The target is a pyridoxamine 5'-phosphate oxidase N-terminal domain-containing protein from Dictyobacteraceae.

Target sequence: MPTFSTMFQSLLAAEYLNLTTFRKDGRAVPTPVWFAEANGVLYVETGKEYGKVKRIRHTARVTLAPCTVRGKVTGPLFSGEARLVTTTAEVFVAKGAMQRKYGWKRSLYYFASELFAIFSRKASDDFAYLAIHPSLSQQE

Starting minibinder: SIEEAEEEAWRRFVEGYRRLMRALRRVVREGEGLDELLREARAFIRAMRALKRLAPPVSGKDPDD

Here is the predicted structure of the unmutated complex.
């Protein structure tokens, strides 16, 4: 008999998260993202100026599901609340979780991103972290 | 398949890094090869951009970005 804990562990095993945020008018914006868990909290790295950050400031409710690289949902949906991480201590927790999960892929991508900023004269994306607290459901 | 394209994009990205590092070592050790270094840096950036298209979660962008 599956429990919330079993279904949640299945989500944590997924490589990608379909994170759905909502516009002010209620329209859903699903986004496949990298994510990592620490102490029951899911963390997502994002550009500070990305739409999901703006949407979360207006509407903290989100939905979560495991997905393919293109966002096709592959398991149960969860509800949650997202907030922007504001403290240095929690940023370190989020960074550590992301680095443990994605490892060299994350490191290589960040290196290339820095190089691109240099060559393009665009401002580097400043990164922010979202902390997502899943809504816990009762065990049956 | 989509998964095969993602894997190939990662493979090309890693190869781009290796070529870039080789070019950098030549400049550092031999004091020459700046043209090659710049070519490999641009190629590595192109590989990153291809990876972002084929693996959207890497950048996490959505239609509003």
């Amino acid at each position: 008999m599956p429990t919330f804990s079993t279904m949640f562990q299945s989500l944590l095993a997924a490589e990608y998260l379909n994170l759905t945020t909502f516009r002010k008018d209620g329209r859903a914006v699903p986004t496949p993202v990298w994510f990592a868990e620490a102490n029951g909290v899911l963390y997502v790295e994002t550009g500070k100026e990305y739409g999901k950050v703006k949407r979360i400031r207006h509407t903290a409710r989100v939905t979560l599901a495991p997905c393919t690289v293109r966002g096709k949902v592959t398991g149960p949906l969860f509800s949650g609340e997202a907030r922007l991480v504001t403290t240095t201590a929690e940023v370190f927790v989020a960074k550590g979780a992301m680095q443990r999960k994605y490892g060299w892929k994350r490191s290589l991508y960040y290196f290339a991103s820095e190089l691109f900023a240099i060559f393009s004269r665009k401002a580097s994306d400043d990164f922010a972290y979202l902390a997502i607290h899943p809504s816990l459901s009762q065990q049956e | 398949s989509i998964e095969e394209a993602e894997e190939e994009a990662w493979r090309r990205f890693v190869e781009g890094y290796r070529r870039l590092m080789r070019a950098l070592r030549r400049v550092v050790r031999e004091g020459e090869g700046l043209d090659e270094l710049l070519r490999e840096a641009r190629a590595f950036i192109r590989a990153m951009r291809a990876l972002k298209r084929l693996a959207p979660p890497v950048s996490g962008k959505d239609p509003d970005d």

All structures and binding outcomes here are computed predictions, not measurements.

The first variant applies Pro56Lys/Val58Tyr to the starting design, our initial reference. In the binder's tail, Pro56 touches target Val69 and Arg70, while Val58 touches target Trp34 and Tyr109. The predicted grip is greatly loosened. Tyr58 adds hydrogen bonds to target Tyr16 and Tyr109, but Lys56 makes little contact. Lost proline rigidity or added bulk may outweigh the new bonds.

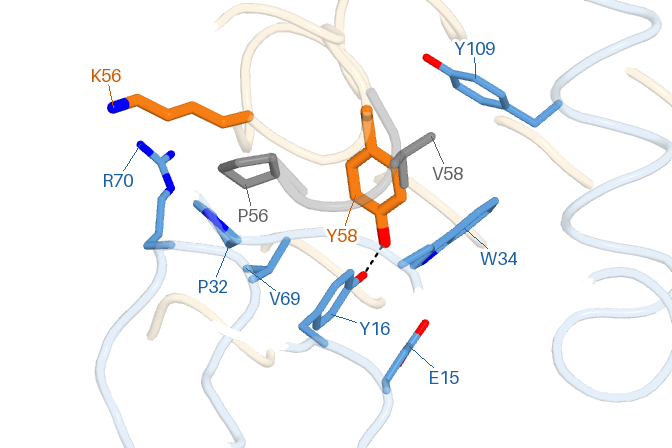
Pro56Lys/Val58Tyr near target Tyr16, Trp34, Val69, Arg70 and Tyr109, with old side chains gray, new ones orange and target residues blue. These views use one predicted model apiece and draw its polar contacts as dashes; the text counts only contacts that most of the models share.

Pro57Lys/Lys61Phe also alters the tail. Pro57 nestles among target Tyr16, Pro32, Val33 and Val69 and shares a backbone hydrogen bond with target Trp34; Lys61 rests on target Tyr50. The change is predicted to hurt binding severely. The binder cannot be placed reliably, so contacts offer no explanation, though a charge would plausibly suit Pro57's largely nonpolar site poorly.

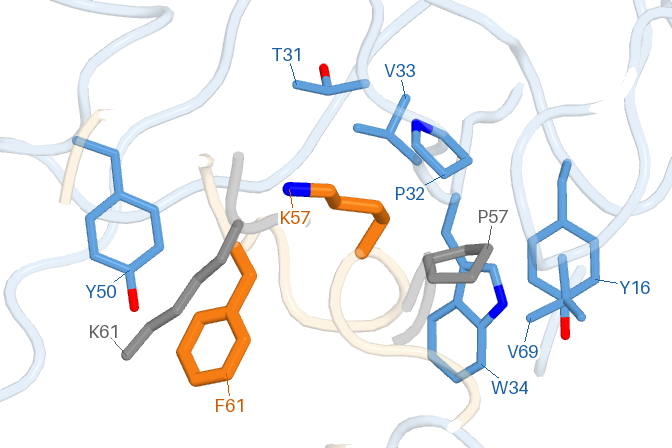
Pro57Lys/Lys61Phe with target Tyr16, Pro32, Trp34, Tyr50 and Val69.

Ile2Glu/Phe13Leu changes the first helix, where Ile2 meets target Arg70 and Phe13 meets target Leu108, Tyr109 and Ala112. The short version: likely better binding, and this becomes the reference. Glu2 stays against Arg70, Leu13 keeps only Leu108, and binder Glu7 gains a salt bridge to target Lys105. Better charge matching may be responsible, but neither mutation is tested alone.

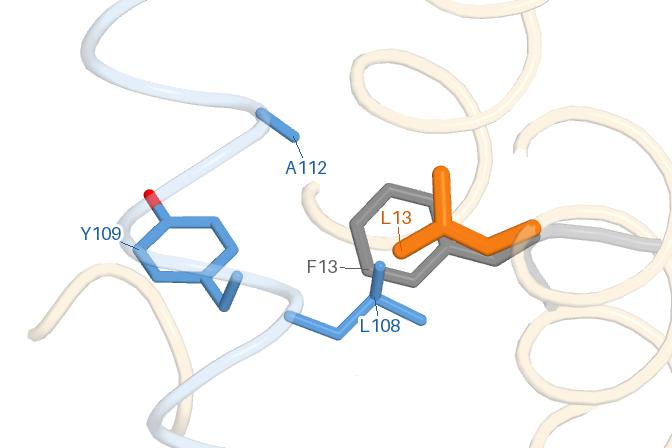
Phe13Leu beside target Leu108, Tyr109 and Ala112.

Leu20Gly/Lys61Val replaces a leucine lying against target Phe111 and the lysine on target Tyr50. Carrying both, the modelled complex appears less stable than the reference. Gly20 and binder Met21 both lose Phe111, and Val61 only grazes target Thr31 and Lys52. Glycine removes hydrophobic surface and may weaken the helix, although valine could share the blame.

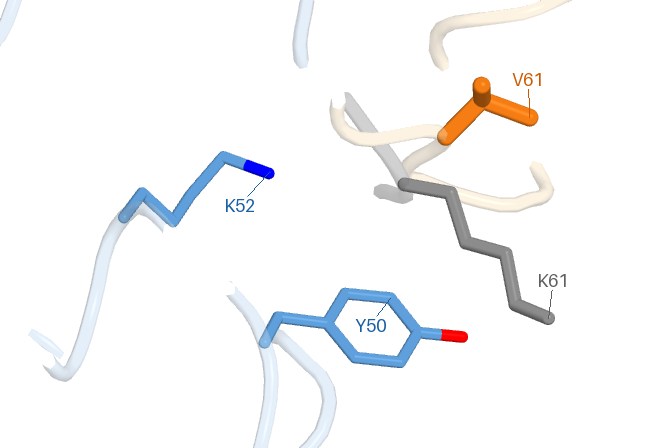
Lys61Val near target Tyr50 and Lys52.

Pro57Ile changes only the residue set among target Tyr16, Pro32, Val33 and Val69. If it is made, binding is likely to be poorer. Ile57 loses these partners and merely brushes target Trp34, and binder Glu7 loses its salt bridge. Being hydrophobic seems insufficient here: a branched side chain probably does not fit.

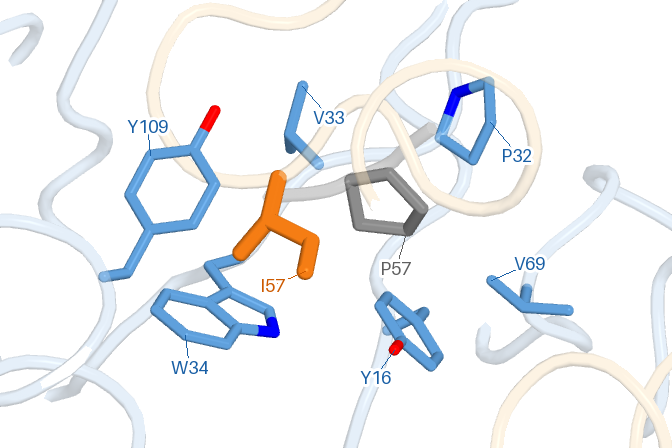
Pro57Ile with target Tyr16, Pro32, Val33, Trp34 and Val69.

Ala55Leu enlarges a tail residue that just reaches target Val69. The mutation is predicted to be unfavorable for binding. Leu55 only skims target Tyr16 and Val69, while binder Glu6 loses its contact with Val69. The extra bulk may disturb its neighbors without finding a pocket of its own.

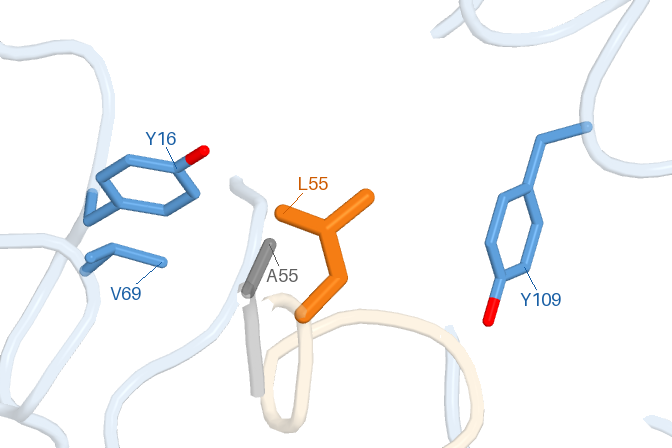
Ala55Leu near target Tyr16, Val69 and Tyr109.

The binder is next altered by Glu2Arg/Glu6Arg. Glu2 lies against target Arg70; Glu6 hydrogen-bonds to target Tyr16, touches Val69 and sits near the like-charged Glu15. The modelled grip is much weaker. Arg6 forms a salt bridge with Glu15 but loses the Tyr16 bond, and Arg2 puts positive charge beside Arg70. That repulsion and the lost bond probably cost more than the bridge returns.

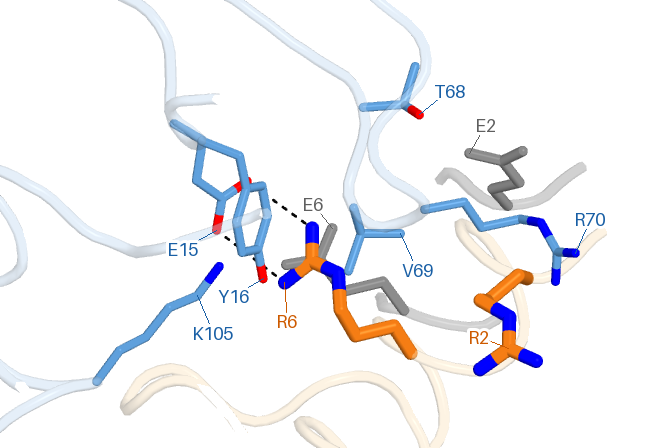
Glu2Arg/Glu6Arg with target Glu15, Tyr16, Val69 and Arg70.

Leu54Ala/Pro57Ala trims a leucine at the fringe of target Val69 and Arg70, along with the proline beside target Tyr16, Pro32, Val33 and Val69. The change is predicted to help binding, and both mutations join the reference. Ala57 keeps the proline's partners and makes backbone hydrogen bonds with target Trp34 and Val69, while Ala54 stays peripheral. Alanine offers the backbone NH that proline lacks and, unlike isoleucine, seems small enough to fit, though Leu54Ala may also contribute.

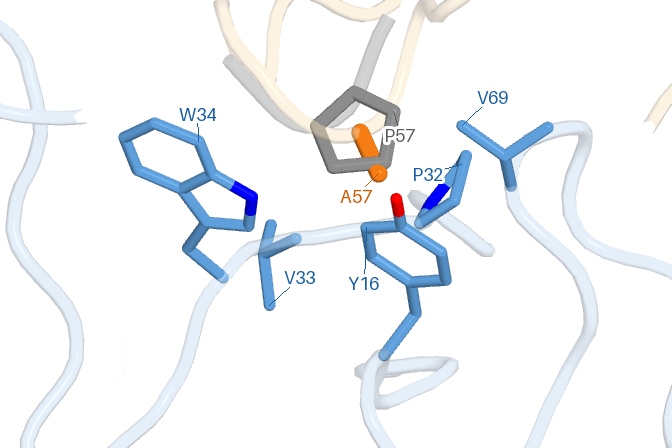
Pro57Ala among target Tyr16, Pro32, Val33, Trp34 and Val69.

Lys61Gly removes the side chain resting on target Tyr50. In short: likely no change in binding, so the reference stands. Gly61 gives up Tyr50 but hydrogen-bonds through its backbone to target Lys52, and neighboring tail contacts shift. The gains and losses may cancel.

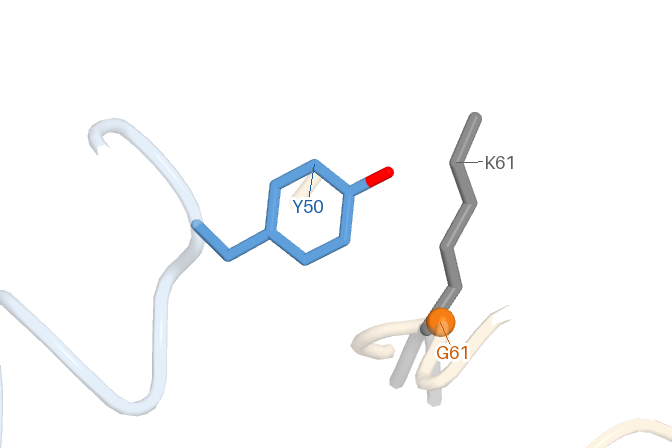
Lys61Gly beside target Tyr50.

Ser59Leu replaces a small polar residue in faint contact with target Tyr50 and Tyr109. With it, the predicted complex looks less stable than the reference. Yet Leu59 settles against target Thr46, Tyr109 and Phe127, so its contacts do not explain the result. Added packing does not guarantee an improvement.

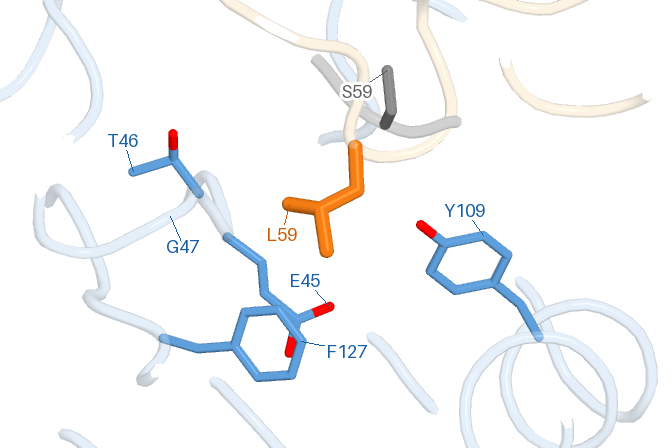
Ser59Leu with target Thr46, Tyr109 and Phe127.

Lys52Glu reverses a charge in the binder's second helix, where the lysine leans on target Tyr109. With this mutation, binding is likely to be better, and it is carried forward. Glu52 keeps the packing and adds a hydrogen bond to Tyr109, while binder Arg49 reaches target Phe116. A carboxylate is a good acceptor for a tyrosine hydroxyl, which plausibly explains the gain.

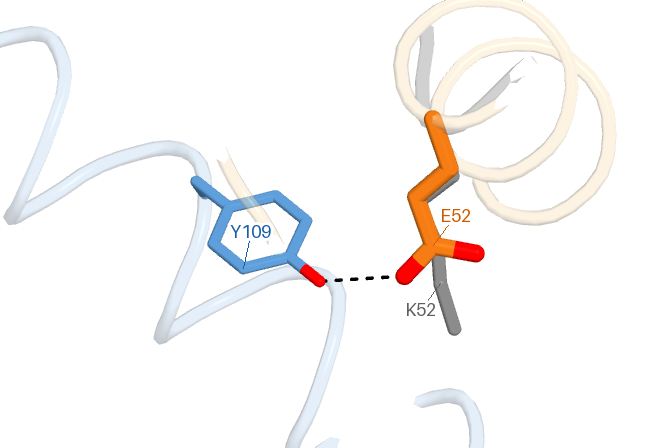
Binder Lys52Glu beside target Tyr109.

Met48Ile/Ala54Gly replaces a methionine spanning target Tyr109, Ala112 and Phe116 and an alanine skirting target Val69 and Arg70. The pair is computed to be strongly unfavorable for binding. Ile48 no longer reaches Phe116, although the Gly54 backbone bonds to Arg70. Methionine's length may matter, and both new residues are poorer helix formers than those they replace.

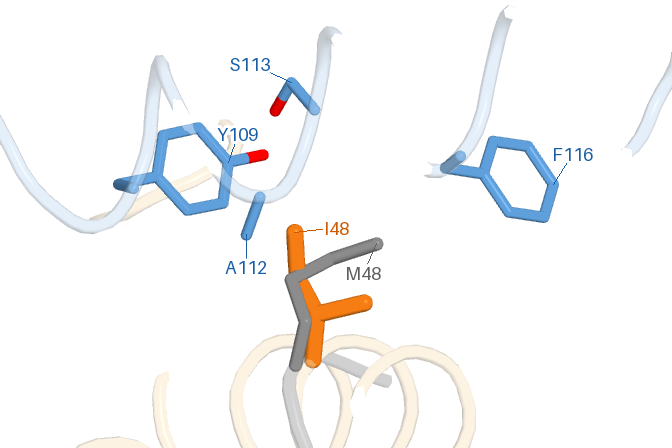
Met48Ile with target Tyr109, Ala112, Ser113 and Phe116.

Glu6Trp/Ala57Leu enlarges two binder residues that both contact target Tyr16 and Val69. The predicted grip is loosened. Trp6 still hydrogen-bonds to Tyr16, but Leu57 loses the backbone bonds to target Trp34 and Val69. This fits a size limit at binder position 57, although the tryptophan's effect cannot be separated.

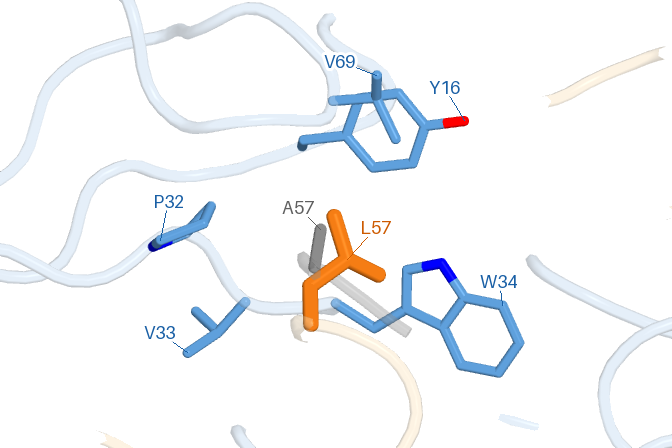
Ala57Leu among target Tyr16, Pro32, Val33, Trp34 and Val69.

Asp62Gly removes a side chain that touches target Val29 and Thr31 and forms a salt bridge with target Arg55. The change is predicted to be neutral for binding and is not kept. Gly62 makes little contact, while binder Pro63 takes over Val29. The bridge may be dispensable because binder Asp64 also pairs with Arg55.

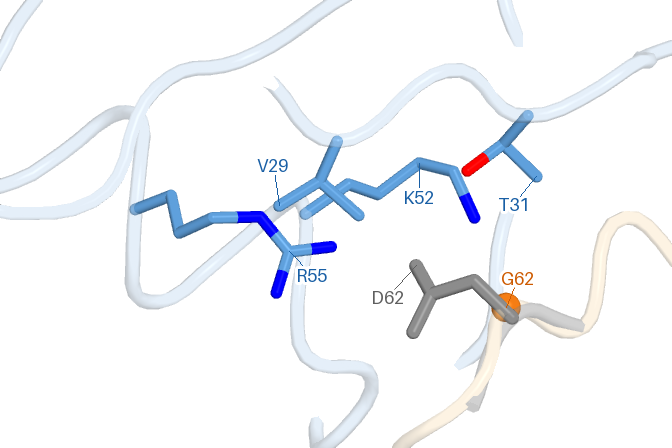
Asp62Gly near target Val29, Thr31, Lys52 and Arg55.

Glu52Leu/Gly60Tyr replaces the glutamate bonded to target Tyr109 and a glycine whose backbone bonds to target Lys52. The short version: likely worse binding. Tyr60 adds contacts with target Glu45, Thr46 and Tyr50, but Leu52 cannot keep the hydrogen bond to Tyr109, and binder Arg49 leaves target Phe116. Undoing the glutamate's gains is a plausible cause, as is losing glycine's flexibility.

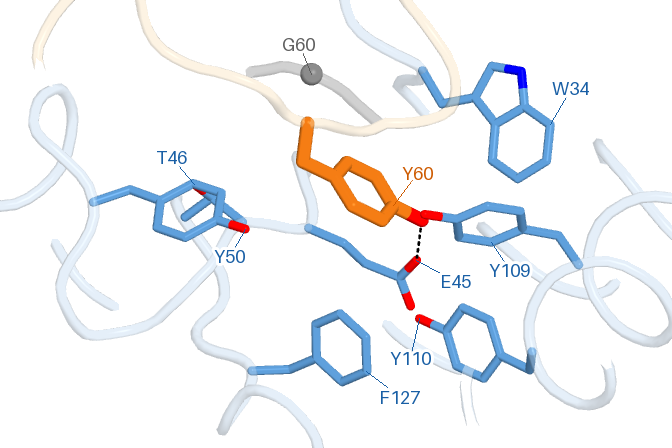
Gly60Tyr with target Glu45, Thr46 and Tyr50.

Ile45Leu/Lys61Arg makes two conservative swaps. Ile45 sits on target Leu115, Phe116 and Phe119, and Lys61 on target Tyr50. Carrying them, the modelled complex appears about as stable as the reference, which stays in place. Both new residues keep those partners, and Arg61 adds a hydrogen bond to Tyr50. Similar chemistry seems to do a similar job.

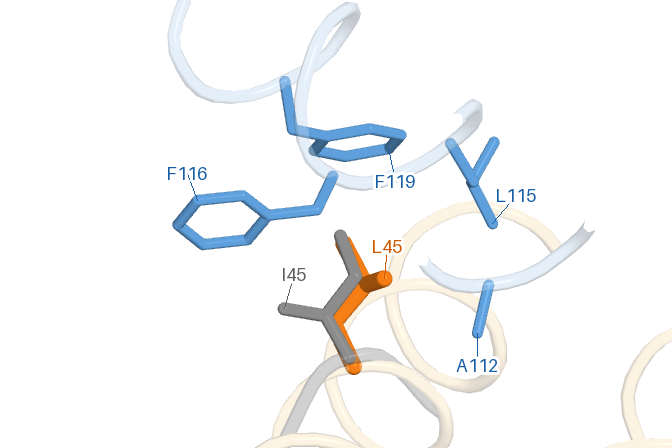
Ile45Leu against target Leu115, Phe116 and Phe119.

Pro56Met/Asp62Tyr replaces the proline on target Arg70 and the aspartate that meets target Val29, Thr31 and Arg55. If both mutations are made, binding is likely to be poorer. Met56 gains a backbone bond with target Val69, while Tyr62 retains only Thr31. Since glycine is tolerated at position 62, lost proline rigidity or tyrosine's bulk is a likelier cause than the missing salt bridge.

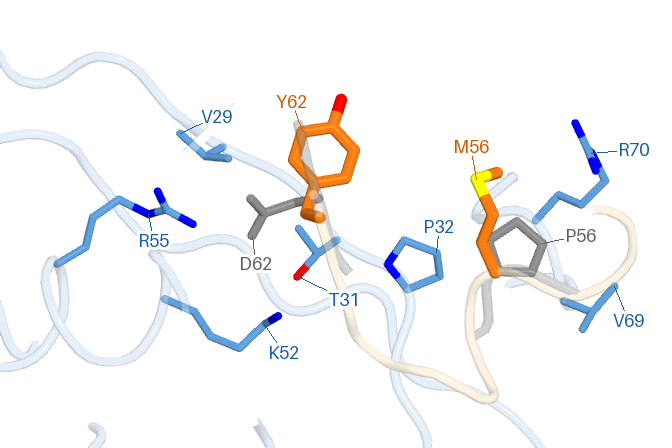
Pro56Met/Asp62Tyr with target Val29, Thr31, Arg55, Val69 and Arg70.

The best design overall carries Ile2Glu/Phe13Leu/Lys52Glu/Leu54Ala/Pro57Ala. Its interface is modelled with confidence, and it is predicted to bind far better than the start.

Final sequence: SEEEAEEEAWRRLVEGYRRLMRALRRVVREGEGLDELLREARAFIRAMRALERAAPAVSGKDPDD

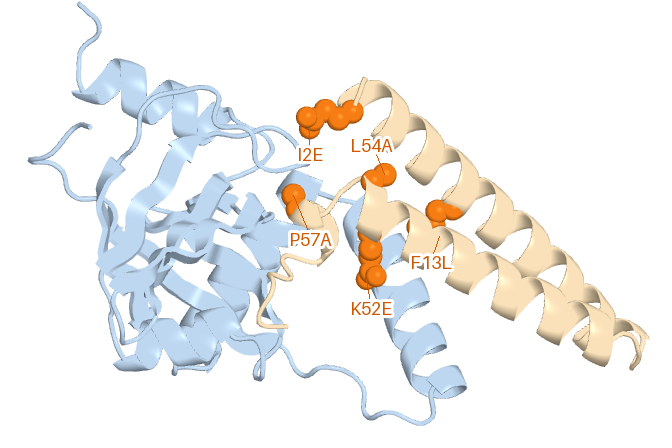
The final complex, with the target pale blue, the binder pale orange and side chains that differ from the start as orange spheres.

Against this target, the predictions favor a hydrophobic face covering the helical stretch from target Trp104 to Phe119. Binder Trp10, Leu13, Tyr17, Met21, Phe44, Ile45 and Met48 supply much of it, and leucine also appears acceptable at position 45. Around that face they favor glutamates: binder Glu2 by target Arg70, Glu6 by target Tyr16 and Glu52 by target Tyr109. Only the last is supported by a single mutation.

In the binder's tail, the predictions favor proline at 56, valine at 58 and, between them, a small alanine whose backbone pairs with target Trp34 and Val69. Positions 61 and 62 are more forgiving, as each tolerates glycine. The predictions argue against bulky side chains at 55, 57 and 59 and, on the weaker evidence of paired mutations, against arginine at 2 and 6, isoleucine at 48, tyrosine at 58 or 60, and new glycines in the helices.